Nanobody variants against a PRD domain-containing protein from Bacillales

The target, a PRD domain-containing protein: MDETLQERLEILEASHQISPEIRAHVTRFVEGFERTHAVVLGEANAGAFVTHFAIACARLQQGKPVEECPESIAELARRYPELREQASRMFDGIAENATEAEVGFLTMYLCLLLGKES

The starting nanobody binder, numbered sequentially along the chain: QLQLVESGGGLVQPGGSLRLSCEASGSIFVLSAMAWYRQAPGKQRELVAWITSDGRTKYADSVKGRFTISRDNAKNTVYLQMNSLRPEDTAIYYCAALESGRGSISFHWGKGTPVTVSS

Predicted complex (target, then binder):
């Protein structure tokens, strides 16, 4: 995880948008993803992803998940069910009661990170 | 739609000073943080400084003691006072803002303002 991406998570924590526990959770996921796929994630390819993931965790902890997503996102989640399942597990240990919309947005980001068609 | 416009860049001699400004317009929600980044040719974009809406700050080690970040929350404007400028401070300087509201967060980037430190 490059330095600029780390700074993004630091700003989110410092501005009270996420907890230290959420920052650590997102960091562990990114580092695991980089090892699994032999890639380096940075601001250019993952800035929006880490922000969305961190804020989704915070929304779920507050009981305020996003309830709906665009049909194109829902279709993408149906097209890649193994990525949808991976996305659903990304909240394990940090948040509960994710909606299909929250999982769908994370599925879209996994598709982008892995170069799948959207 | 939030837009960020930087100004105040230019050519300055080593040891000189510049003050950068970045005005945010079109924000609907709170700008919970604002920041300055820079990118020199052939290098990755790096953080220079950030400031939260409640006034907390951080500086890169390379600029600490020489640069000061400040903001005017009423004008949605962030400033970077750059003193004792060195040739290695030559870069395009980018404003960034974190807009927070309705359970969502977005990062926004300005177009950049060039700063050249050269004799």
């Amino acid at each position: 995880m490059d330095e600029t991406l780390q700074e993004r998570l630091e700003i989110l924590e410092a501005s009270h948008q996420i907890s230290p526990e959420i920052r650590a959770h997102v960091t562990r996921f990114v580092e695991g993803f980089e090892r699994t796929h032999a890639v380096v994630l940075g601001e250019a390819n993952a800035g929006a992803f880490v922000t969305h993931f961190a804020i989704a965790c915070a929304r779920l902890q507050q009981g305020k998940p996003v309830e709906e997503c665009p049909e194109s996102i829902a279709e993408l989640a149906r097209r890649y069910p193994e990525l949808r399942e991976q996305a659903s597990r990304m909240f394990d240990g940090i948040a509960e009661n994710a909606t299909e919309a929250e999982v769908g947005f994370l599925t879209m980001y996994l598709c982008l990170l892995l170069g799948k068609e959207s | 739609q939030l837009q960020l416009v930087e100004s105040g860049g230019g050519l300055v001699q080593p040891g000189g000073s510049l003050r950068l400004s970045c005005e945010a317009s079109g924000s609907i929600f709170v700008l919970s943080a604002m920041a300055w980044y820079r990118q020199a040719p052939g290098k990755q974009r790096e953080l220079v400084a950030w400031i939260t809406s409640d006034g907390r700050t951080k500086y890169a080690d390379s600029v600490k003691g020489r640069f000061t970040i400040s903001r005017d929350n009423a004008k949605n404007t962030v400033y970077l006072q750059m003193n004792s400028l060195r040739p290695e401070d030559t870069a395009i300087y980018y404003c960034a803002a974190l807009e927070s509201g309705r359970g969502s967060i977005s990062f926004h980037w300005g177009k950049g303002t060039p700063v050249t430190v050269s004799s």

Every structure and every effect on binding described here comes from a computer prediction, and none is measured.

In the event of K58H, affinity for the target will probably decrease. In the starting design, which is the first parent, K58 in the binder's CDR2 lies against target E10 and forms a salt bridge with it. Histidine is shorter and mostly uncharged at neutral pH, so it is likely a poor partner for that carboxylate. The variant has no reliably predicted pose, so its own contacts are unknown. The parent keeps K58.

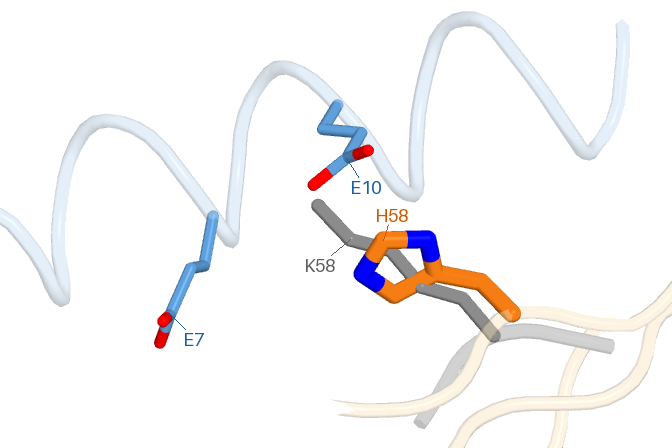
K58H beside target E7 and E10, with the old side chain in gray, the new one in orange and the target's residues in blue. Throughout, dashed lines are the polar contacts of just the one model drawn; a bond that most other predictions lack is treated as absent in the text.

Under A33E, the interface with the target is expected to become much weaker. Binder A33, in CDR1, only grazes target I11 and S15. The glutamate variant cannot be placed with confidence, but a plausible reading is that a long, charged side chain finds too little room and too little water next to the hydrophobic I11. The edit is dropped.

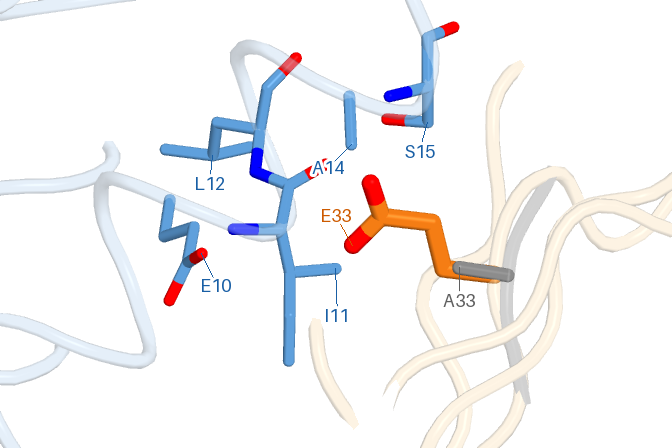
A33E, with the variant laid onto the parent's pose, near target E10, I11, L12, A14 and S15.

The S32D variant's predicted affinity stays about level with the parent's. Serine at this CDR1 position makes only marginal contact with target S15 and Q17, whereas aspartate forms a hydrogen bond to Q17. Meanwhile binder S100 loses its own hydrogen bond to Q17, and binder T52 comes away from target S15. The gain and the losses may cancel, and the parent is unchanged.

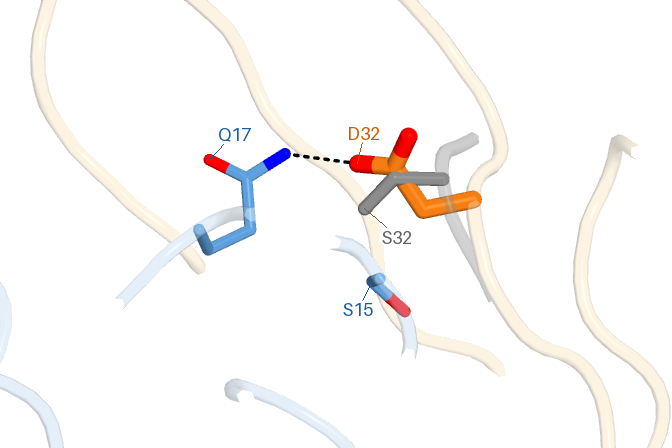
S32D beside target S15 and Q17.

The thing to know about S100T is that it leaves the predicted strength of the interaction about where it was. Binder S100, in CDR3, hydrogen-bonds to target Q17. Threonine rests against Q17 without that bond, and binder I105 loses contact with target T51. The position seems to accept an extra methyl group, and the hydrogen bond appears dispensable. The edit is not carried forward.

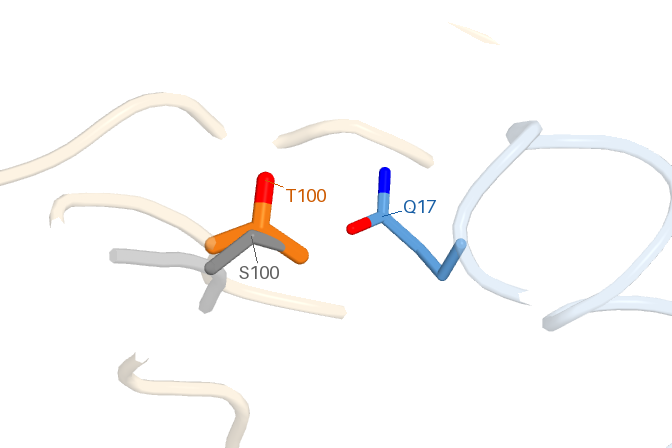
S100T beside target Q17.

Predicted binding to the target after F107L is reduced. In the parent's CDR3, F107 sits against target R8 and L12, where its broad ring can cover both the long arginine side chain and the leucine. The replacement is still hydrophobic but is smaller and has no flat face, which suggests that size or shape matters here. No dependable pose is available to check this, and F107 stays.

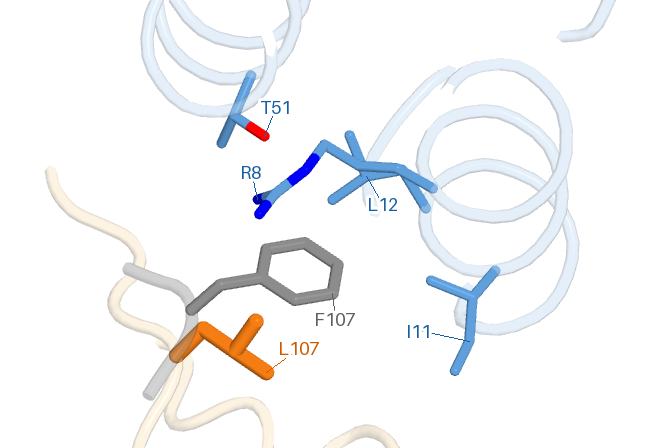
F107L among target R8, I11, L12 and T51.

Under S100Y, modelled affinity for the target goes down. The small CDR3 serine that bonds to target Q17 gives way to a large ring, and the variant's placement is uncertain. Tyrosine keeps a hydroxyl but holds it much farther from the backbone. Since threonine is tolerated without the hydrogen bond, bulk is the likelier problem. The parent keeps S100.

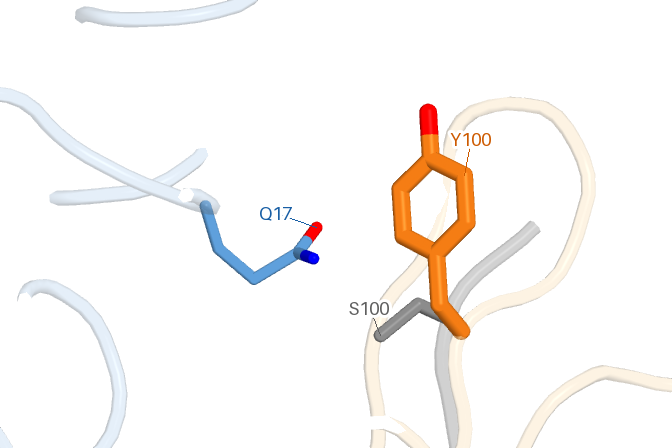
S100Y beside target Q17.

With I105V, affinity for the target is predicted to increase. Binder I105, in CDR3, fits against a patch made of target L12, Q17, T51 and I55. Valine is also branched and hydrophobic but is one carbon smaller, and it keeps Q17, T51 and I55 while giving up L12. The loop may settle more easily with less bulk, though the contacts alone do not explain the gain. This variant becomes the parent.

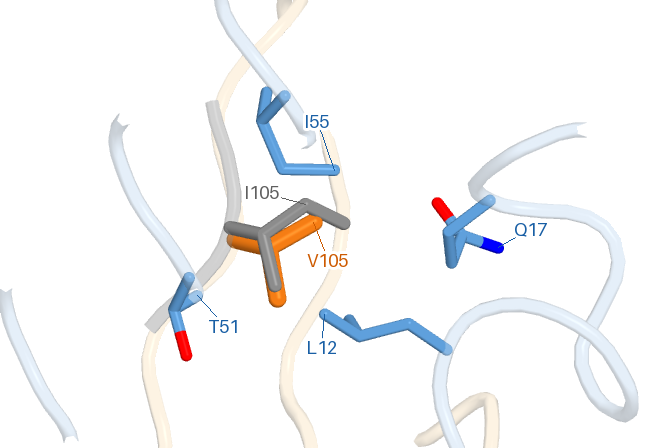
I105V among target L12, Q17, T51 and I55.

Under T52Y, the modelled interface becomes much weaker. Binder T52, in CDR2, lies against target A14 and S15, small residues that let a binder come close to their helix. A tyrosine ring probably cannot fit into so narrow a space, although the variant yields no trustworthy pose in which to look for a clash. T52 is retained.

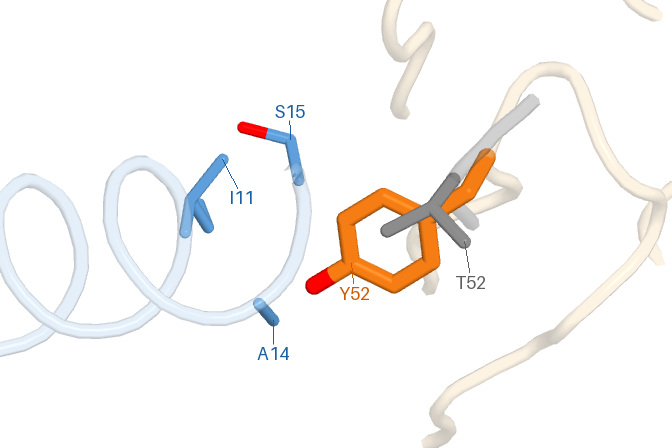
T52Y near target I11, A14 and S15.

The W50V variant's computed affinity stays roughly level with the parent's. The large CDR2 tryptophan covers target E10, I11 and A14, while valine touches S15 in a rearranged interface. Binder S32 gains a hydrogen bond to target Q17, binder A35 meets target I11, and binder Y37 bonds to the backbone of target E7. In exchange, binder L47 leaves target E7, binder T52 leaves target A14, and binder D54 loses a hydrogen bond to target H16. The new contacts seem to make up for the old ones without improving on them, and the parent keeps W50.

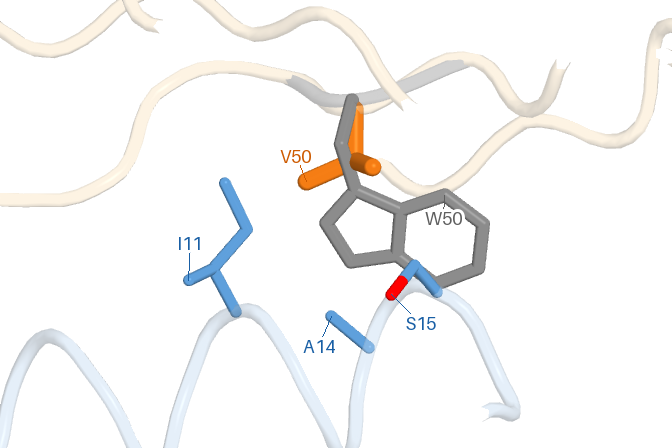
W50V, with the parent laid onto the new pose, near target I11, A14 and S15.

The thing to know about S32D, now made on the I105V parent, is that it leaves predicted binding essentially alone. Aspartate again turns a glancing approach to target S15 and Q17 into a hydrogen bond with Q17. Binder Y37, W50 and W109 gain hydrogen bonds to target E7, E10 and E43 respectively, while binder T52 parts from target S15 and binder D54 loses its bond to target H16. Added hydrogen bonds need not help, perhaps because polar groups must shed water to form them. The edit is set aside.

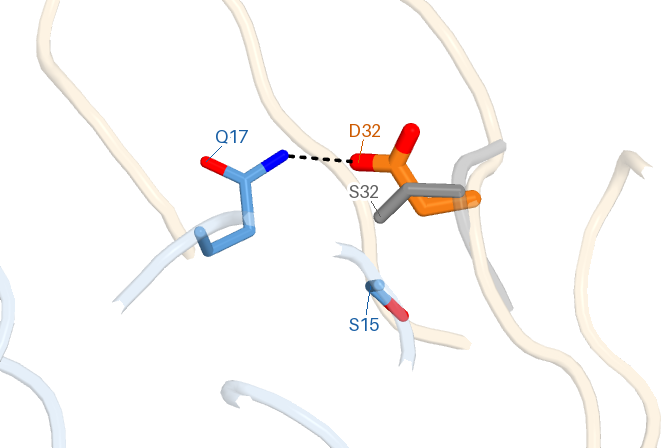
S32D on the I105V parent, beside target S15 and Q17.

Binding to the target after S100I is predicted to be reduced. In this parent, binder S100 only brushes target Q17. Isoleucine makes fuller contact with Q17, and binder W109 gains a hydrogen bond to target E43, but binder V105 loses Q17 and binder T52 loses target S15. The larger side chain may be crowding its CDR3 neighbor away from the glutamine. Serine stays.

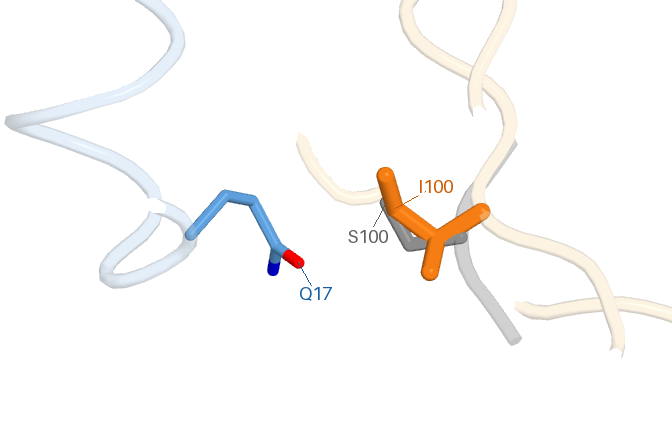
S100I beside target Q17.

Under K58T, computed affinity for the target goes down sharply. Threonine has neither the charge nor the reach with which the CDR2 lysine lies along target E10 and pairs with it. Where this variant would sit is unclear, but together with K58H the result suggests that the position needs a long, positively charged side chain. The edit is dropped.

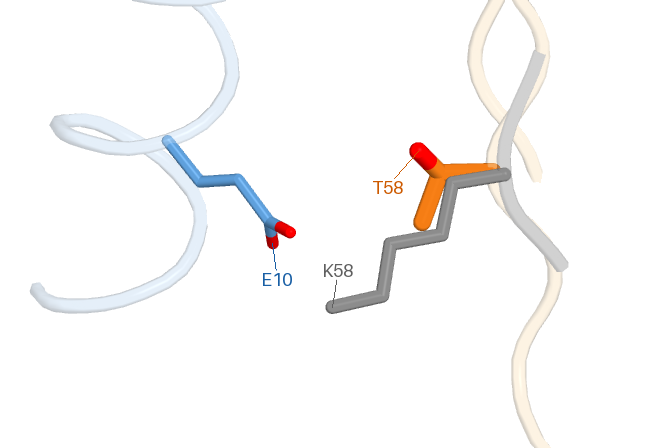
K58T, with the variant laid onto the parent's pose, beside target E10.

In the event of L98T, affinity for the target is expected to increase greatly. Binder L98, in CDR3, presses on target L12, whereas the smaller, more polar threonine only skims I11 and L12. The new contacts appear elsewhere: Y37 in the binder's framework now lies against target E7 and hydrogen-bonds to it, and binder W50 gains a hydrogen bond to target E10. One interpretation is that leucine props the surfaces apart, and a shorter side chain lets the binder seat better along the helix. This variant, carrying I105V and L98T, becomes the parent.

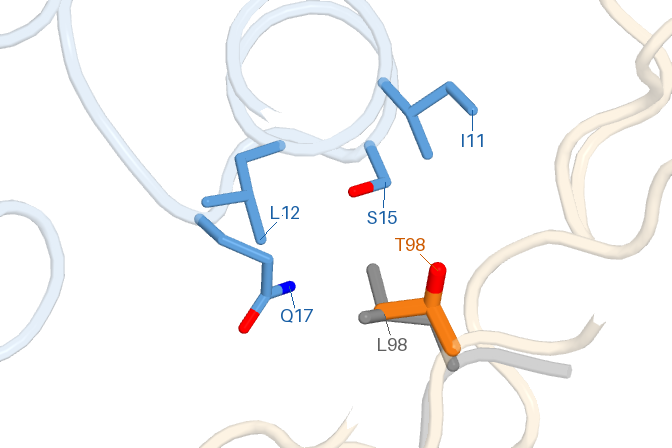
L98T among target I11, L12, S15 and Q17.

Under R56W, the interface with the target is predicted to become far weaker. Binder R56, in CDR2, donates a hydrogen bond to the backbone of target A14. A flexible arginine is well suited to reaching a carbonyl near the end of a helix, and a rigid, bulky tryptophan probably cannot do the same. The variant's binding geometry is unresolved, so this remains an inference. R56 is kept.

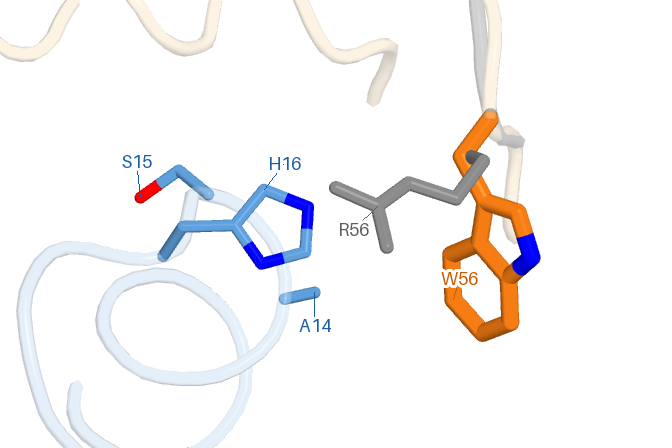
R56W near target A14, S15 and H16.

Made on the parent that includes L98T, the S100I variant's predicted affinity sinks below that parent's. Here binder S100 does hydrogen-bond to target Q17, and isoleucine replaces the bond with simple packing. Binder S32 gains a hydrogen bond to target S15, while binder T52 loses its contact there. Isoleucine fares worse whether or not the serine it replaces makes a bond, which points toward its size or hydrophobicity. The parent is unchanged.

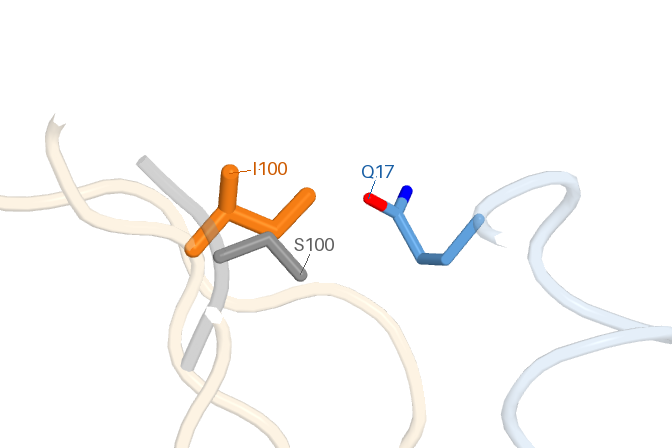
S100I on the parent carrying L98T, beside target Q17.

The thing to know about W50T is that it greatly weakens the modelled interaction. Binder W50 now hydrogen-bonds to target E10 as well as covering E10, I11 and A14, and threonine is left with only a faint touch on A14. The binder shifts, with its Y37 trading a hydrogen bond to target E7 for one to E10 and meeting I11, and its Q44 reaching target E3. Binder L47 and T52 lose target E7 and A14 respectively. The similarly sized valine is tolerated on an earlier parent, so either hydrophobic character matters here or the tryptophan matters more after L98T, and these variants cannot separate the two. W50 stays.

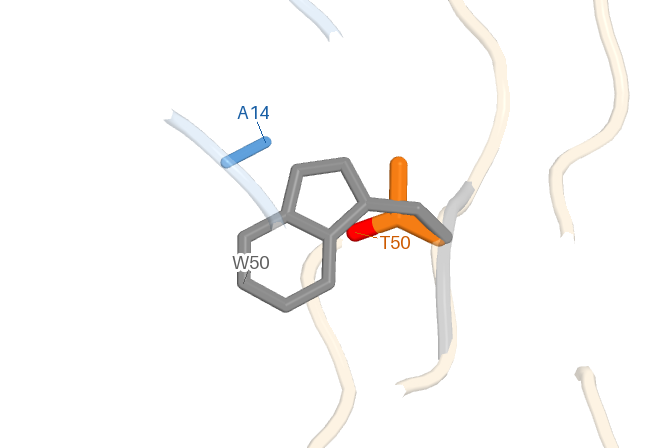
W50T, with the parent laid onto the new pose, beside target A14.

Computed binding to the target after S100L is reduced. Leucine leans on target Q17 in place of the serine's hydrogen bond, while binder V105 loses contact with Q17 and binder W109 no longer rests on target E43. As with isoleucine and tyrosine, a larger side chain seems to disturb the fit of CDR3. The edit is not kept.

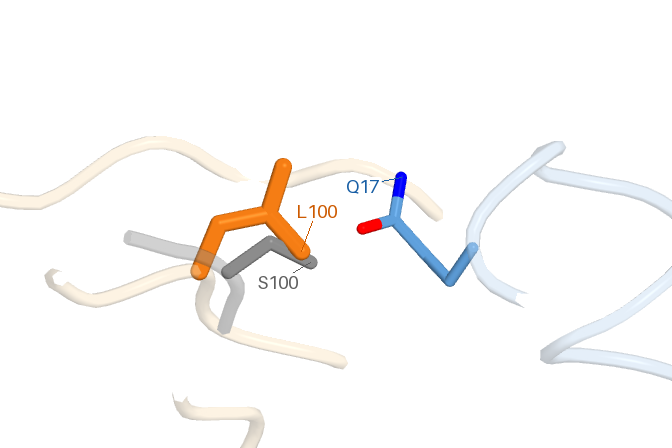
S100L beside target Q17.

Under S104D, predicted affinity for the target holds about steady. Binder S104, in CDR3, scarcely reaches target I55 and R59, and aspartate forms a salt bridge with R59. The charges are complementary, but the cost of taking them partly out of water may offset their attraction. The parent keeps S104.

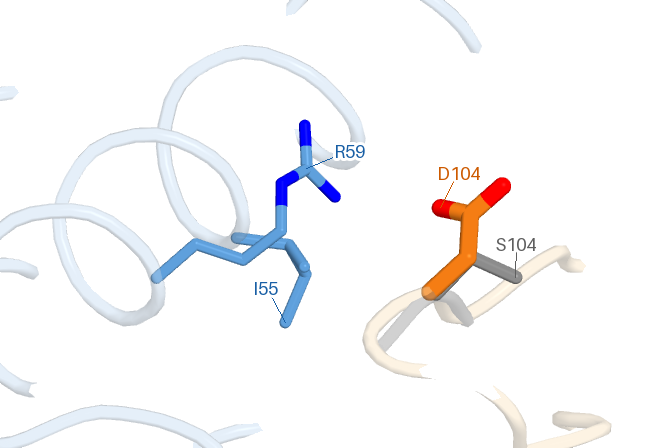
S104D beside target I55 and R59.

The best design overall is the starting nanobody with L98T and I105V. It is predicted to bind far better than the start, and its modelled interface carries moderate confidence.

Its sequence: QLQLVESGGGLVQPGGSLRLSCEASGSIFVLSAMAWYRQAPGKQRELVAWITSDGRTKYADSVKGRFTISRDNAKNTVYLQMNSLRPEDTAIYYCAATESGRGSVSFHWGKGTPVTVSS

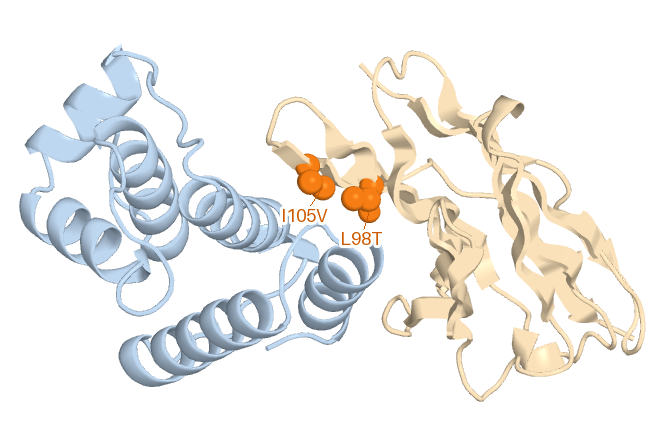
The whole final complex, with the target in pale blue, the binder in pale orange and the side chains changed by L98T and I105V as orange spheres.

The predictions favor a binder that sits closely along the target helix bearing E7, E10, I11 and A14, with CDR2 carrying much of the contact. That means a long, positive K58 paired with target E10, a compact T52 against target A14 and S15, and R56 reaching the backbone of A14. Binder W50 covers target E10, I11 and A14 and bonds to E10, with valine a comparable substitute on the one earlier parent where it is tried. In the binder's framework, Y37 and L47 meet target E7 and W109 meets target E43, though no edit tests these positions.

In CDR3, the predictions favor modest side chains alongside an aromatic one: threonine at 98, serine or possibly threonine at 100 facing target Q17, valine at 105 against target L12, Q17, T51 and I55, and phenylalanine at 107, which in the final model lies on target R8 and I11. The backbone of binder G103 bonds to target R59. The binder edits to avoid are those that add bulk at 52 or 100, put glutamate at 33 or threonine at 50, or take away the lysine at 58, the arginine at 56 or the ring at 107. Aspartate at 32 or 104 adds polar contacts without a predicted benefit, while both predicted gains come from making a CDR3 side chain smaller.